The target is an HTH arsR-type domain-containing protein from Chloroflexota.

Target sequence: MATRPRGSETRGSAEATDLCQVRAVHPEQVEAVRYSLLPLESAMRTAALFAVLNDPTRLQVLFALLHAPAGELCVCDLAAGLGRDDTTISHQLRVLRTQGIVSMRKVGRVVYYRLVDDHVRQLLELGLAHASEPAGGSPGTFSKVEVSA

Starting minibinder: SAFKKYLDENIEKILDYVFMYAAQAFAASDDDEYSDSDIEDAKAFVKEQLIKEGFSPSEVSEEDLDAFFEKHRPEIDALFEEVGRELAEDAASQ

Modelled complex:
Amino acid sequence: MATRPRGSETRGSAEATDLCQVRAVHPEQVEAVRYSLLPLESAMRTAALFAVLNDPTRLQVLFALLHAPAGELCVCDLAAGLGRDDTTISHQLRVLRTQGIVSMRKVGRVVYYRLVDDHVRQLLELGLAHASEPAGGSPGTFSKVEVSA
Amino acid sequence: SAFKKYLDENIEKILDYVFMYAAQAFAASDDDEYSDSDIEDAKAFVKEQLIKEGFSPSEVSEEDLDAFFEKHRPEIDALFEEVGRELAEDAASQ
Repeated sequence: MATRPRGSETRGSAEATDLCQVRAVHPEQVEAVRYSLLPLESAMRTAALFAVLNDPTRLQVLFALLHAPAGELCVCDLAAGLGRDDTTISHQLRVLRTQGIVSMRKVGRVVYYRLVDDHVRQLLELGLAHASEPAGGSPGTFSKVEVSA
Repeated sequence: SAFKKYLDENIEKILDYVFMYAAQAFAASDDDEYSDSDIEDAKAFVKEQLIKEGFSPSEVSEEDLDAFFEKHRPEIDALFEEVGRELAEDAASQ
């Protein structure tokens, strides 16, 4: 007998109003979800970070900064190395600086940029490692990430 | 005008030119402050960049560029203030 508990609120949905055709709600699983719920504000801030990273040219700039031999690069060297014009590179650097991901400093009359956000550096390293995996890699080849000391 | 429409449709590009100027200006200076003279120099730099893009000097209306800078002055001031502060903080640590 598939019955709803008497007095339970129906789930508002539609497409939303008929969304759940399965009448089996598992209270212990719902409680687990609620206890581990990512707050909306945190979800929005996290999504904004990934939106900043969702640009191939911007990723190329970040990768160049990550691996810069001196730890920093000027606009002209970035532009020459990436085969882009100074305006395109300056745009990317302005976006990244506004987000606090890169910082600028002067050496003589030249402005240099460096990657200063440690979390973005780690995300780039993980994302590049993932993208470098052979085509056809098993979905199960991603182990659960454990923090190493 | 066609130029005014271009400015309105390319706000981020013009602000990128202002950012490029501000970075150059503060790199060449030991001061983290700026004046209306620096804003006028930024306009001149923007005009120079637009000419490099292919605008003739007569197409770059001074009145329309002035209006753009007045309309977007808060954003332009923020760029100058933030760049100047960041480069001054680095210089002070040397």

All structures and binding outcomes here are computed predictions, untested by experiment.

## Mutant 1: Leu15 to Tyr

Does changing the binder's Leu15 to Tyr improve predicted affinity?

Result: No, predicted affinity is steady. Both side chains, on helix 2, only graze target Arg94, although binder Met20 gains contact with target Asp86. The starting design remains the template, the best so far and the base for each mutation.

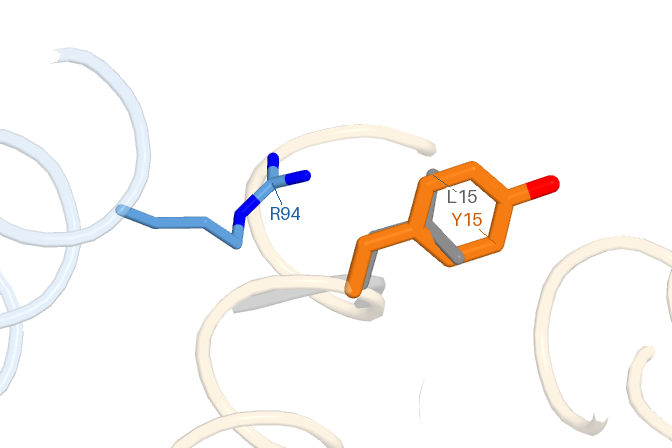
Leu15 to Tyr near Arg94, with the old side chain gray, the new one orange and target residues blue. Throughout, dashed lines are the polar contacts of just the one model drawn; only those that persist from model to model count as bonds in the text.

## Mutant 2: Leu15 to Lys

Which direction does predicted binding move with Leu15 to Lys?

Result: It stays flat. Lysine puts a positive charge near target Arg94, and Met20 again reaches target Asp86. Tolerating like charges suggests that position 15 is peripheral.

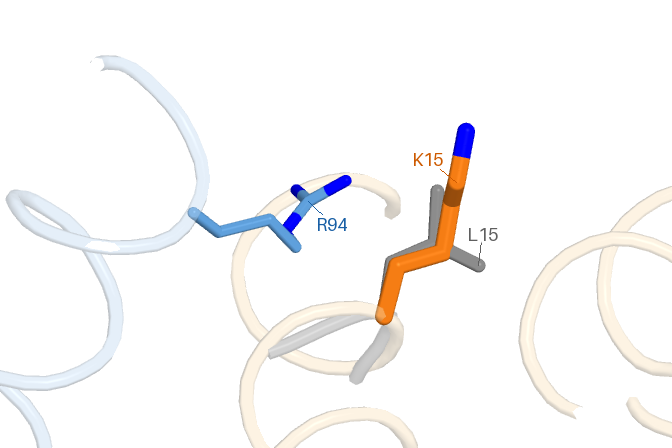
Leu15 to Lys near target Arg94.

## Mutant 3: Leu87 to Glu

Is Leu87 to Glu a neutral change for predicted binding?

Result: No, it is predicted to be very detrimental. Leu87, on helix 4, rests against Met104, Arg105 and Val111 in the target's strands. Glutamate leaves no reliable binding pose, probably because this largely nonpolar patch suits a charge poorly.

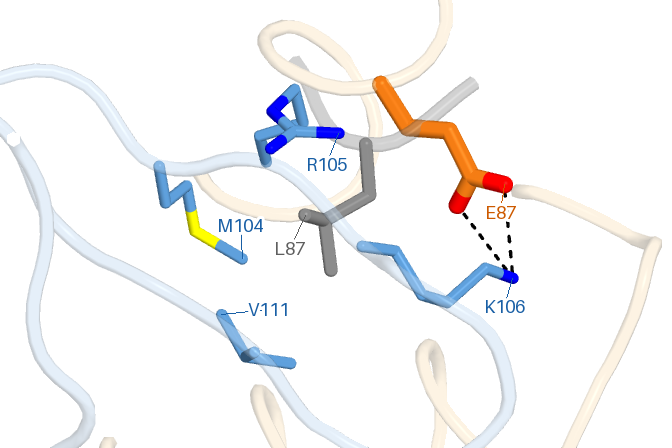
Leu87 to Glu with target Met104, Arg105, Lys106 and Val111.

## Mutant 4: Ala27 to Leu

Does Ala27 to Leu hold the target more firmly than the template in the model?

Result: No, modelled binding is far weaker. Ala27, on helix 2, nestles against Arg109 in a target loop. With leucine the binder cannot be placed reliably, which suggests too little room.

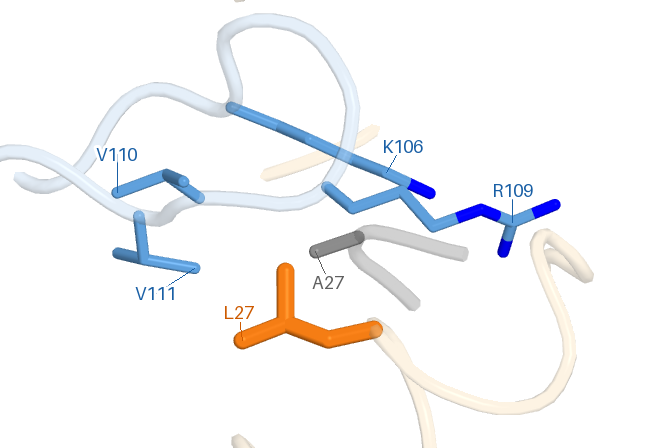
Ala27 to Leu with target Lys106, Arg109, Val110 and Val111.

## Mutant 5: Phe19 to Asp

Does Phe19 to Asp improve expected affinity?

Result: No, expected affinity drops. The ring, on helix 2, lies against target Arg94, Arg97, Met104 and Tyr113. Aspartate keeps Arg94 and forms a salt bridge with Arg97, but abandons Met104 and Tyr113. Binder Glu82 also loses its bridge to Arg97, and Glu86 its hydrogen bond to Met104's backbone. The new charge pair apparently cannot repay these losses.

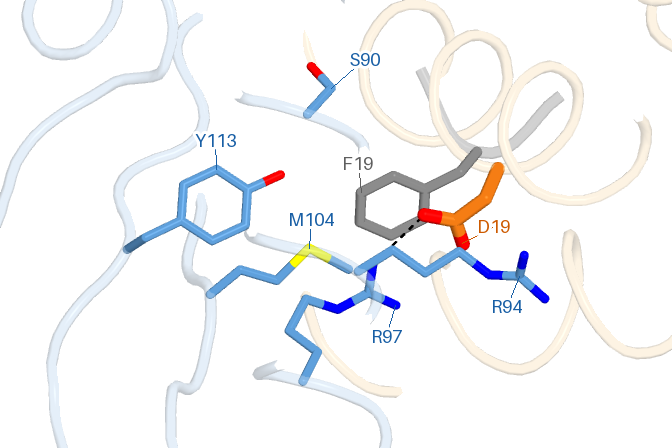
Phe19 to Asp with target Arg94, Arg97, Met104 and Tyr113.

## Mutant 6: Glu86 to Met

Which way does computed binding go with Glu86 to Met?

Result: Sharply downward, the model predicts. Glu86, on helix 4, makes a salt bridge with target Arg97 and a hydrogen bond to Met104's backbone. Methionine touches both residues and Ser103 but makes neither bond, so the polar interactions seem to be what counts.

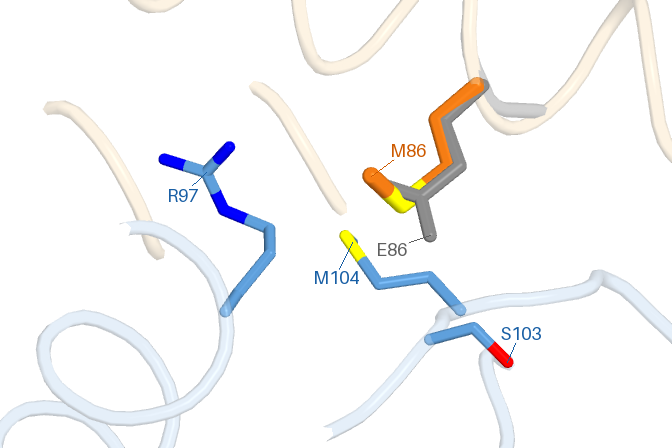
Glu86 to Met with target Arg97, Ser103 and Met104.

## Mutant 7: Phe19 to Ile

Is Phe19 to Ile neutral for modelled binding?

Result: No, modelled binding suffers greatly. The ring's site around target Arg94 and Tyr113 gives way to no dependable pose at all. Since aspartate also loses ground, the site probably favors a broad, flat ring, and hydrophobicity alone is not enough.

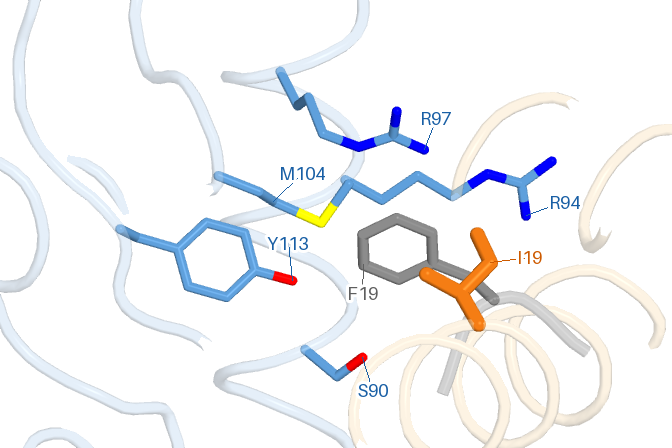
Phe19 to Ile with target Arg94, Arg97, Met104 and Tyr113.

## Mutant 8: Asp30 to Glu

Is the target predicted to be bound more firmly with Asp30 to Glu?

Result: No, predicted binding is about as firm. Asp30, in a binder loop, pairs with target Lys106, while the longer glutamate finds no lasting partner. That salt bridge looks dispensable, and the template stands.

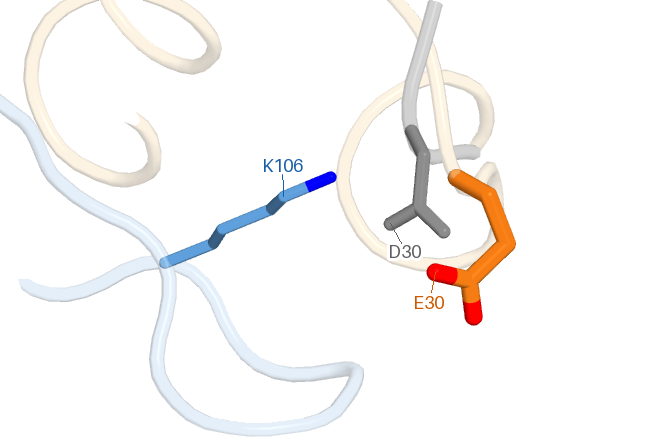
Asp30 to Glu near target Lys106.

## Mutant 9: Ala23 to Met

Does Ala23 to Met raise predicted affinity?

Result: No, predicted affinity falls. Ala23, on helix 2, just brushes target Met104 and Val111. Methionine presses against Met104 and Tyr113, but binder Ala27 loses contact with target Arg109. The added bulk may prop the helix away from that loop.

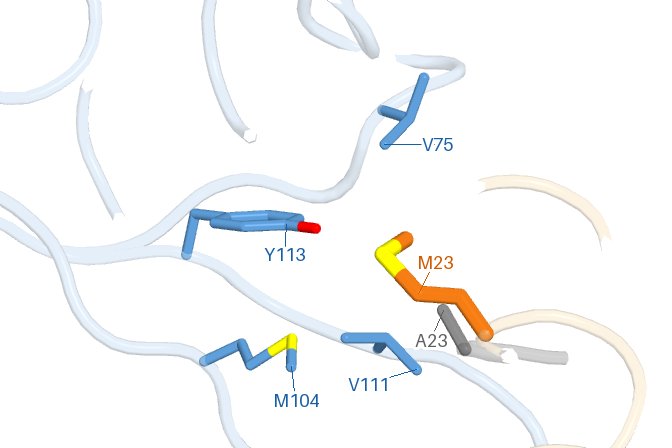
Ala23 to Met with target Val75, Met104, Val111 and Tyr113.

## Mutant 10: Gln49 to Lys

Where does expected binding move with Gln49 to Lys?

Result: Upward, in the prediction, and this becomes the template. Gln49, on helix 3, has no stable partner, whereas lysine lightly touches target Asp86, so opposite charges may help. Met20 also gains Asp86, but it did so in the position 15 mutants without benefit.

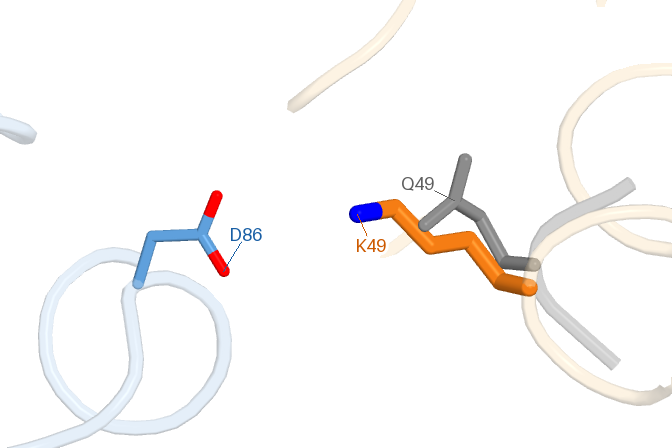
Gln49 to Lys near target Asp86.

## Mutant 11: Met20 to Asp

Is Met20 to Asp a neutral change in the model?

Result: No, it is predicted to be very harmful. Met20, on helix 2, covers Asp86, Thr87 and Ser90 on a target helix. Aspartate keeps only Ser90, adding a hydrogen bond there, and Phe19 loses target Tyr113. Shorter reach and a negative charge near Asp86 are plausible causes.

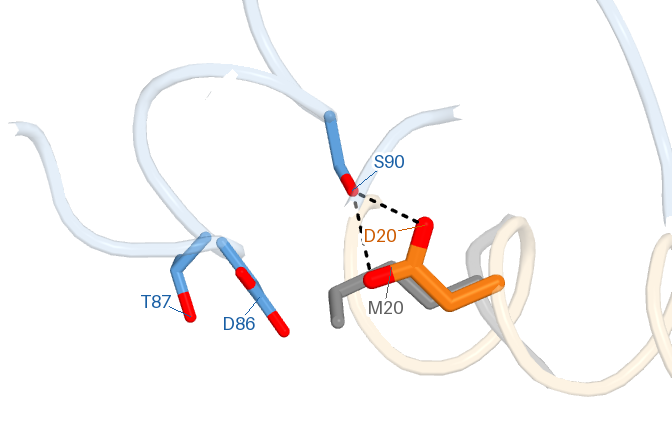
Met20 to Asp with target Asp86, Thr87 and Ser90.

## Mutant 12: Val83 to Ile

Does Val83 to Ile give a firmer predicted grip than the template?

Result: Yes, the predicted grip is firmer, making this the new template. Both residues, on helix 4, sit against target Met104, where isoleucine's extra carbon may fit more snugly. Yet Phe19 loses target Arg97 and Met104, and Leu87 loses target Val111, so the contacts alone do not explain the gain.

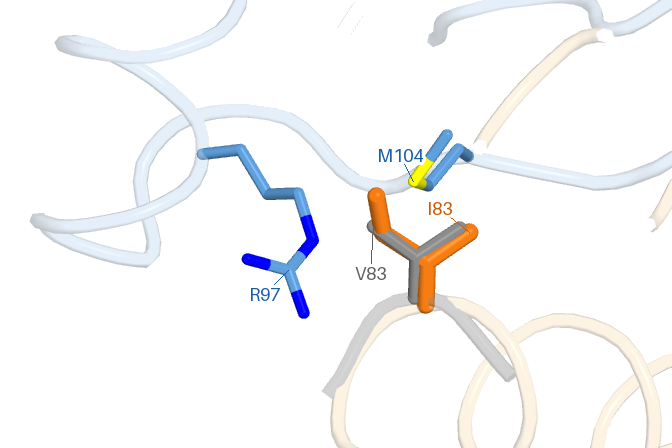
Val83 to Ile with target Arg97 and Met104.

## Mutant 13: Ser93 to Ala

Does Ser93 to Ala improve computed affinity?

Result: No, computed affinity holds steady. Neither residue, at the end of helix 4, keeps contact with the target. Binder Ala28 loses a backbone hydrogen bond to target Arg109 at no evident cost.

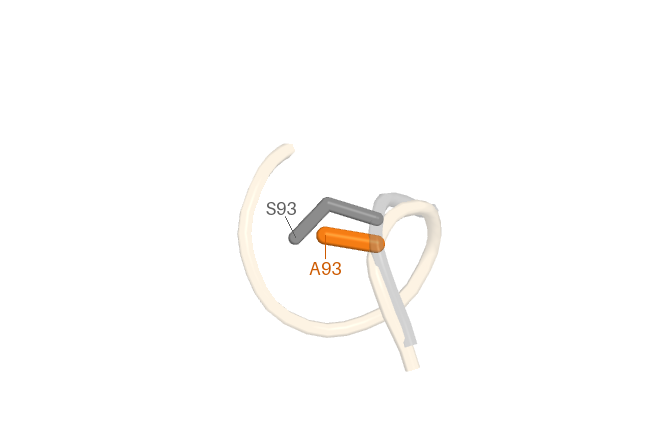
Ser93 to Ala, with no target residue close enough to draw.

## Mutant 14: Met20 to Glu

Which direction does modelled binding take with Met20 to Glu?

Result: Downward, as modelled. Glutamate keeps target Ser90 and hydrogen-bonds to Thr87, as does binder Lys49, but methionine's contact with target Asp86 is gone. It costs less than aspartate did on the earlier template, perhaps through longer reach, but an acid again seems unwelcome here.

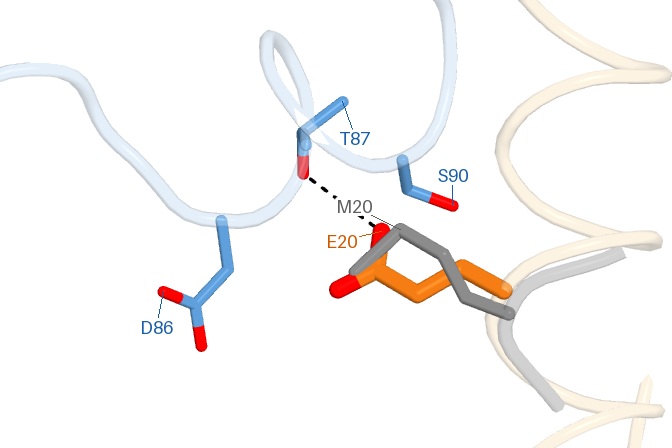
Met20 to Glu with target Asp86, Thr87 and Ser90.

## Mutant 15: Ala27 to Tyr

Is Ala27 to Tyr neutral for predicted binding?

Result: No, the predicted damage is large. Alanine's contacts with target Arg109 and Val110 give way to a backbone hydrogen bond with Lys106. Binder Phe26 and Ala28 lose their backbone bonds to Lys106 and Arg109, respectively, while Gln24 reaches target Val75. The ring probably forces this segment out of place.

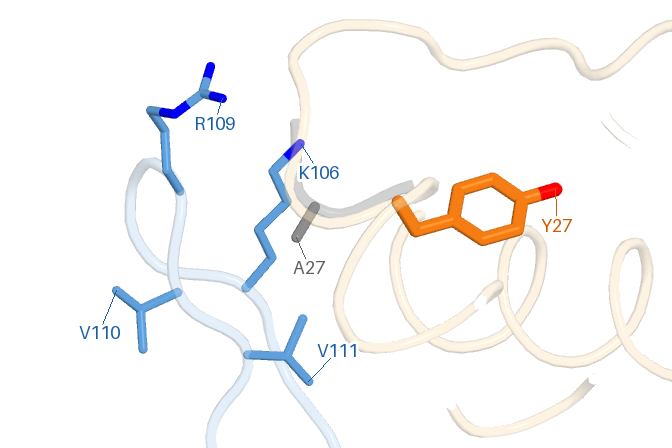
Ala27 to Tyr with target Lys106, Arg109, Val110 and Val111.

## Mutant 16: Ala91 to Glu

Is the target expected to be held more firmly with Ala91 to Glu?

Result: No, the expected hold is about the same. Ala91, on helix 4, has no regular partner, while glutamate forms a salt bridge with target Lys106. As at position 30, pairing with this lysine seems to matter little, and the mutation is not kept.

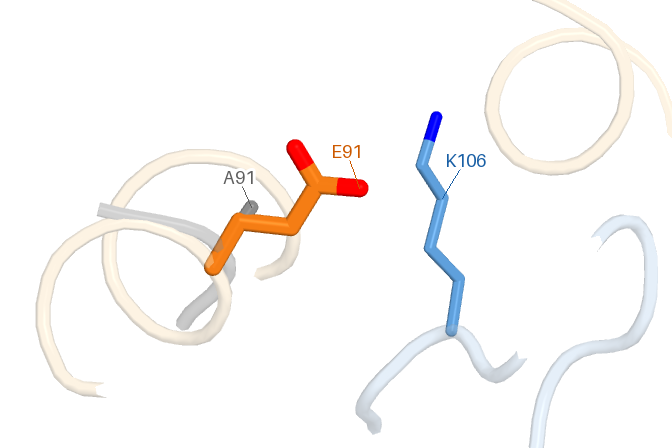
Ala91 to Glu near target Lys106.

## Mutant 17: Ala27 to Asp

Does Ala27 to Asp increase predicted affinity?

Result: No, predicted affinity drops steeply. Aspartate gives up target Arg109 and Val110 and only skims Lys106, while binder Ser29 loses its backbone hydrogen bond to Lys106. Nonpolar, aromatic and acidic replacements all fare badly, pointing to size as the likely constraint.

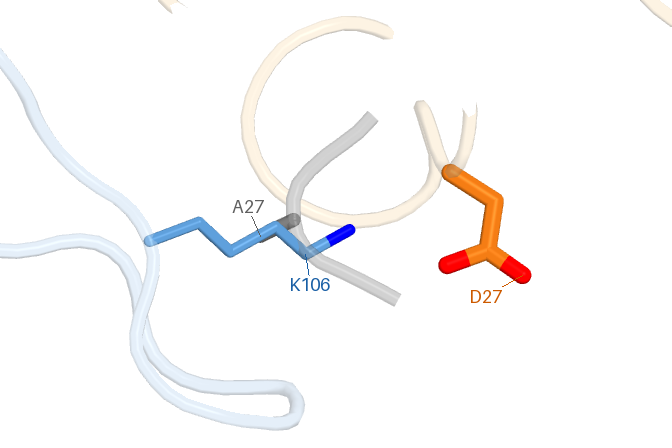
Ala27 to Asp near target Lys106, with the old binder laid onto the new pose.

## Mutant 18: Leu15 to Phe

Which way does computed binding shift with Leu15 to Phe?

Result: Computed binding stays level. Like leucine, phenylalanine merely grazes target Arg94. Phe19 regains target Arg97 and Met104 without apparent benefit, and the template is unchanged.

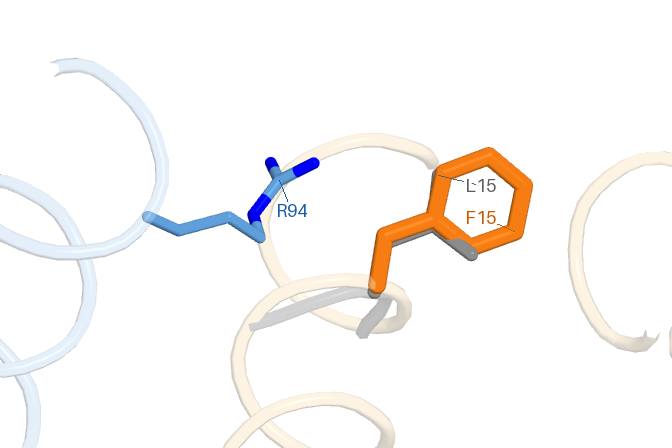
Leu15 to Phe near target Arg94.

## What this target wants

The best design carries Gln49 to Lys and Val83 to Ile, and is predicted to bind far better than the start, with a confidently modelled interface.

Final minibinder: SAFKKYLDENIEKILDYVFMYAAQAFAASDDDEYSDSDIEDAKAFVKEKLIKEGFSPSEVSEEDLDAFFEKHRPEIDALFEEIGRELAEDAASQ

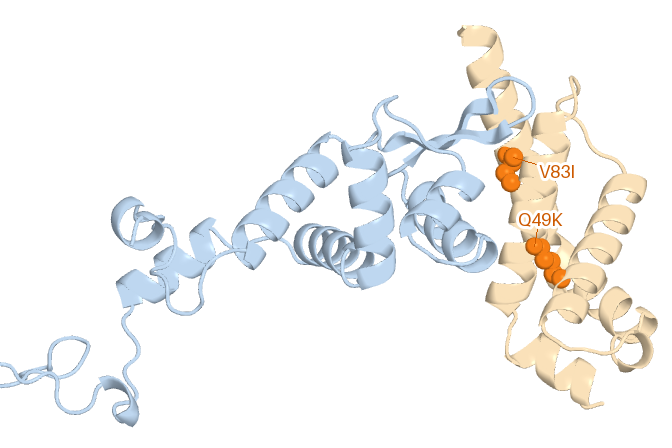
The final complex, with the target pale blue, the binder pale orange and the changed side chains as orange spheres.

The predictions favor an interface carried by binder helices 2 and 4. Helix 2 wants an aromatic ring at 19, against target Arg94 and Tyr113, and a long, uncharged residue at 20, over Asp86, Thr87 and Ser90. Alanine is favored at 23 and especially at 27, where the binder's backbone bonds to the target nearby. Its Glu12 and Asp16 pair with target Arg94, though neither was varied.

On helix 4, the predictions favor hydrophobic Ile83 and Leu87 against target Met104, with Glu86 bonding to Arg97 and Met104's backbone. From helix 3, lysine at 49 suits target Asp86.

Positions 15, 30, 91 and 93 tolerate the mutations tried. The changes to avoid, by these predictions, are bulk at 23 or 27, acids at 19, 20 or 87, and loss of the ring at 19 or the acid at 86.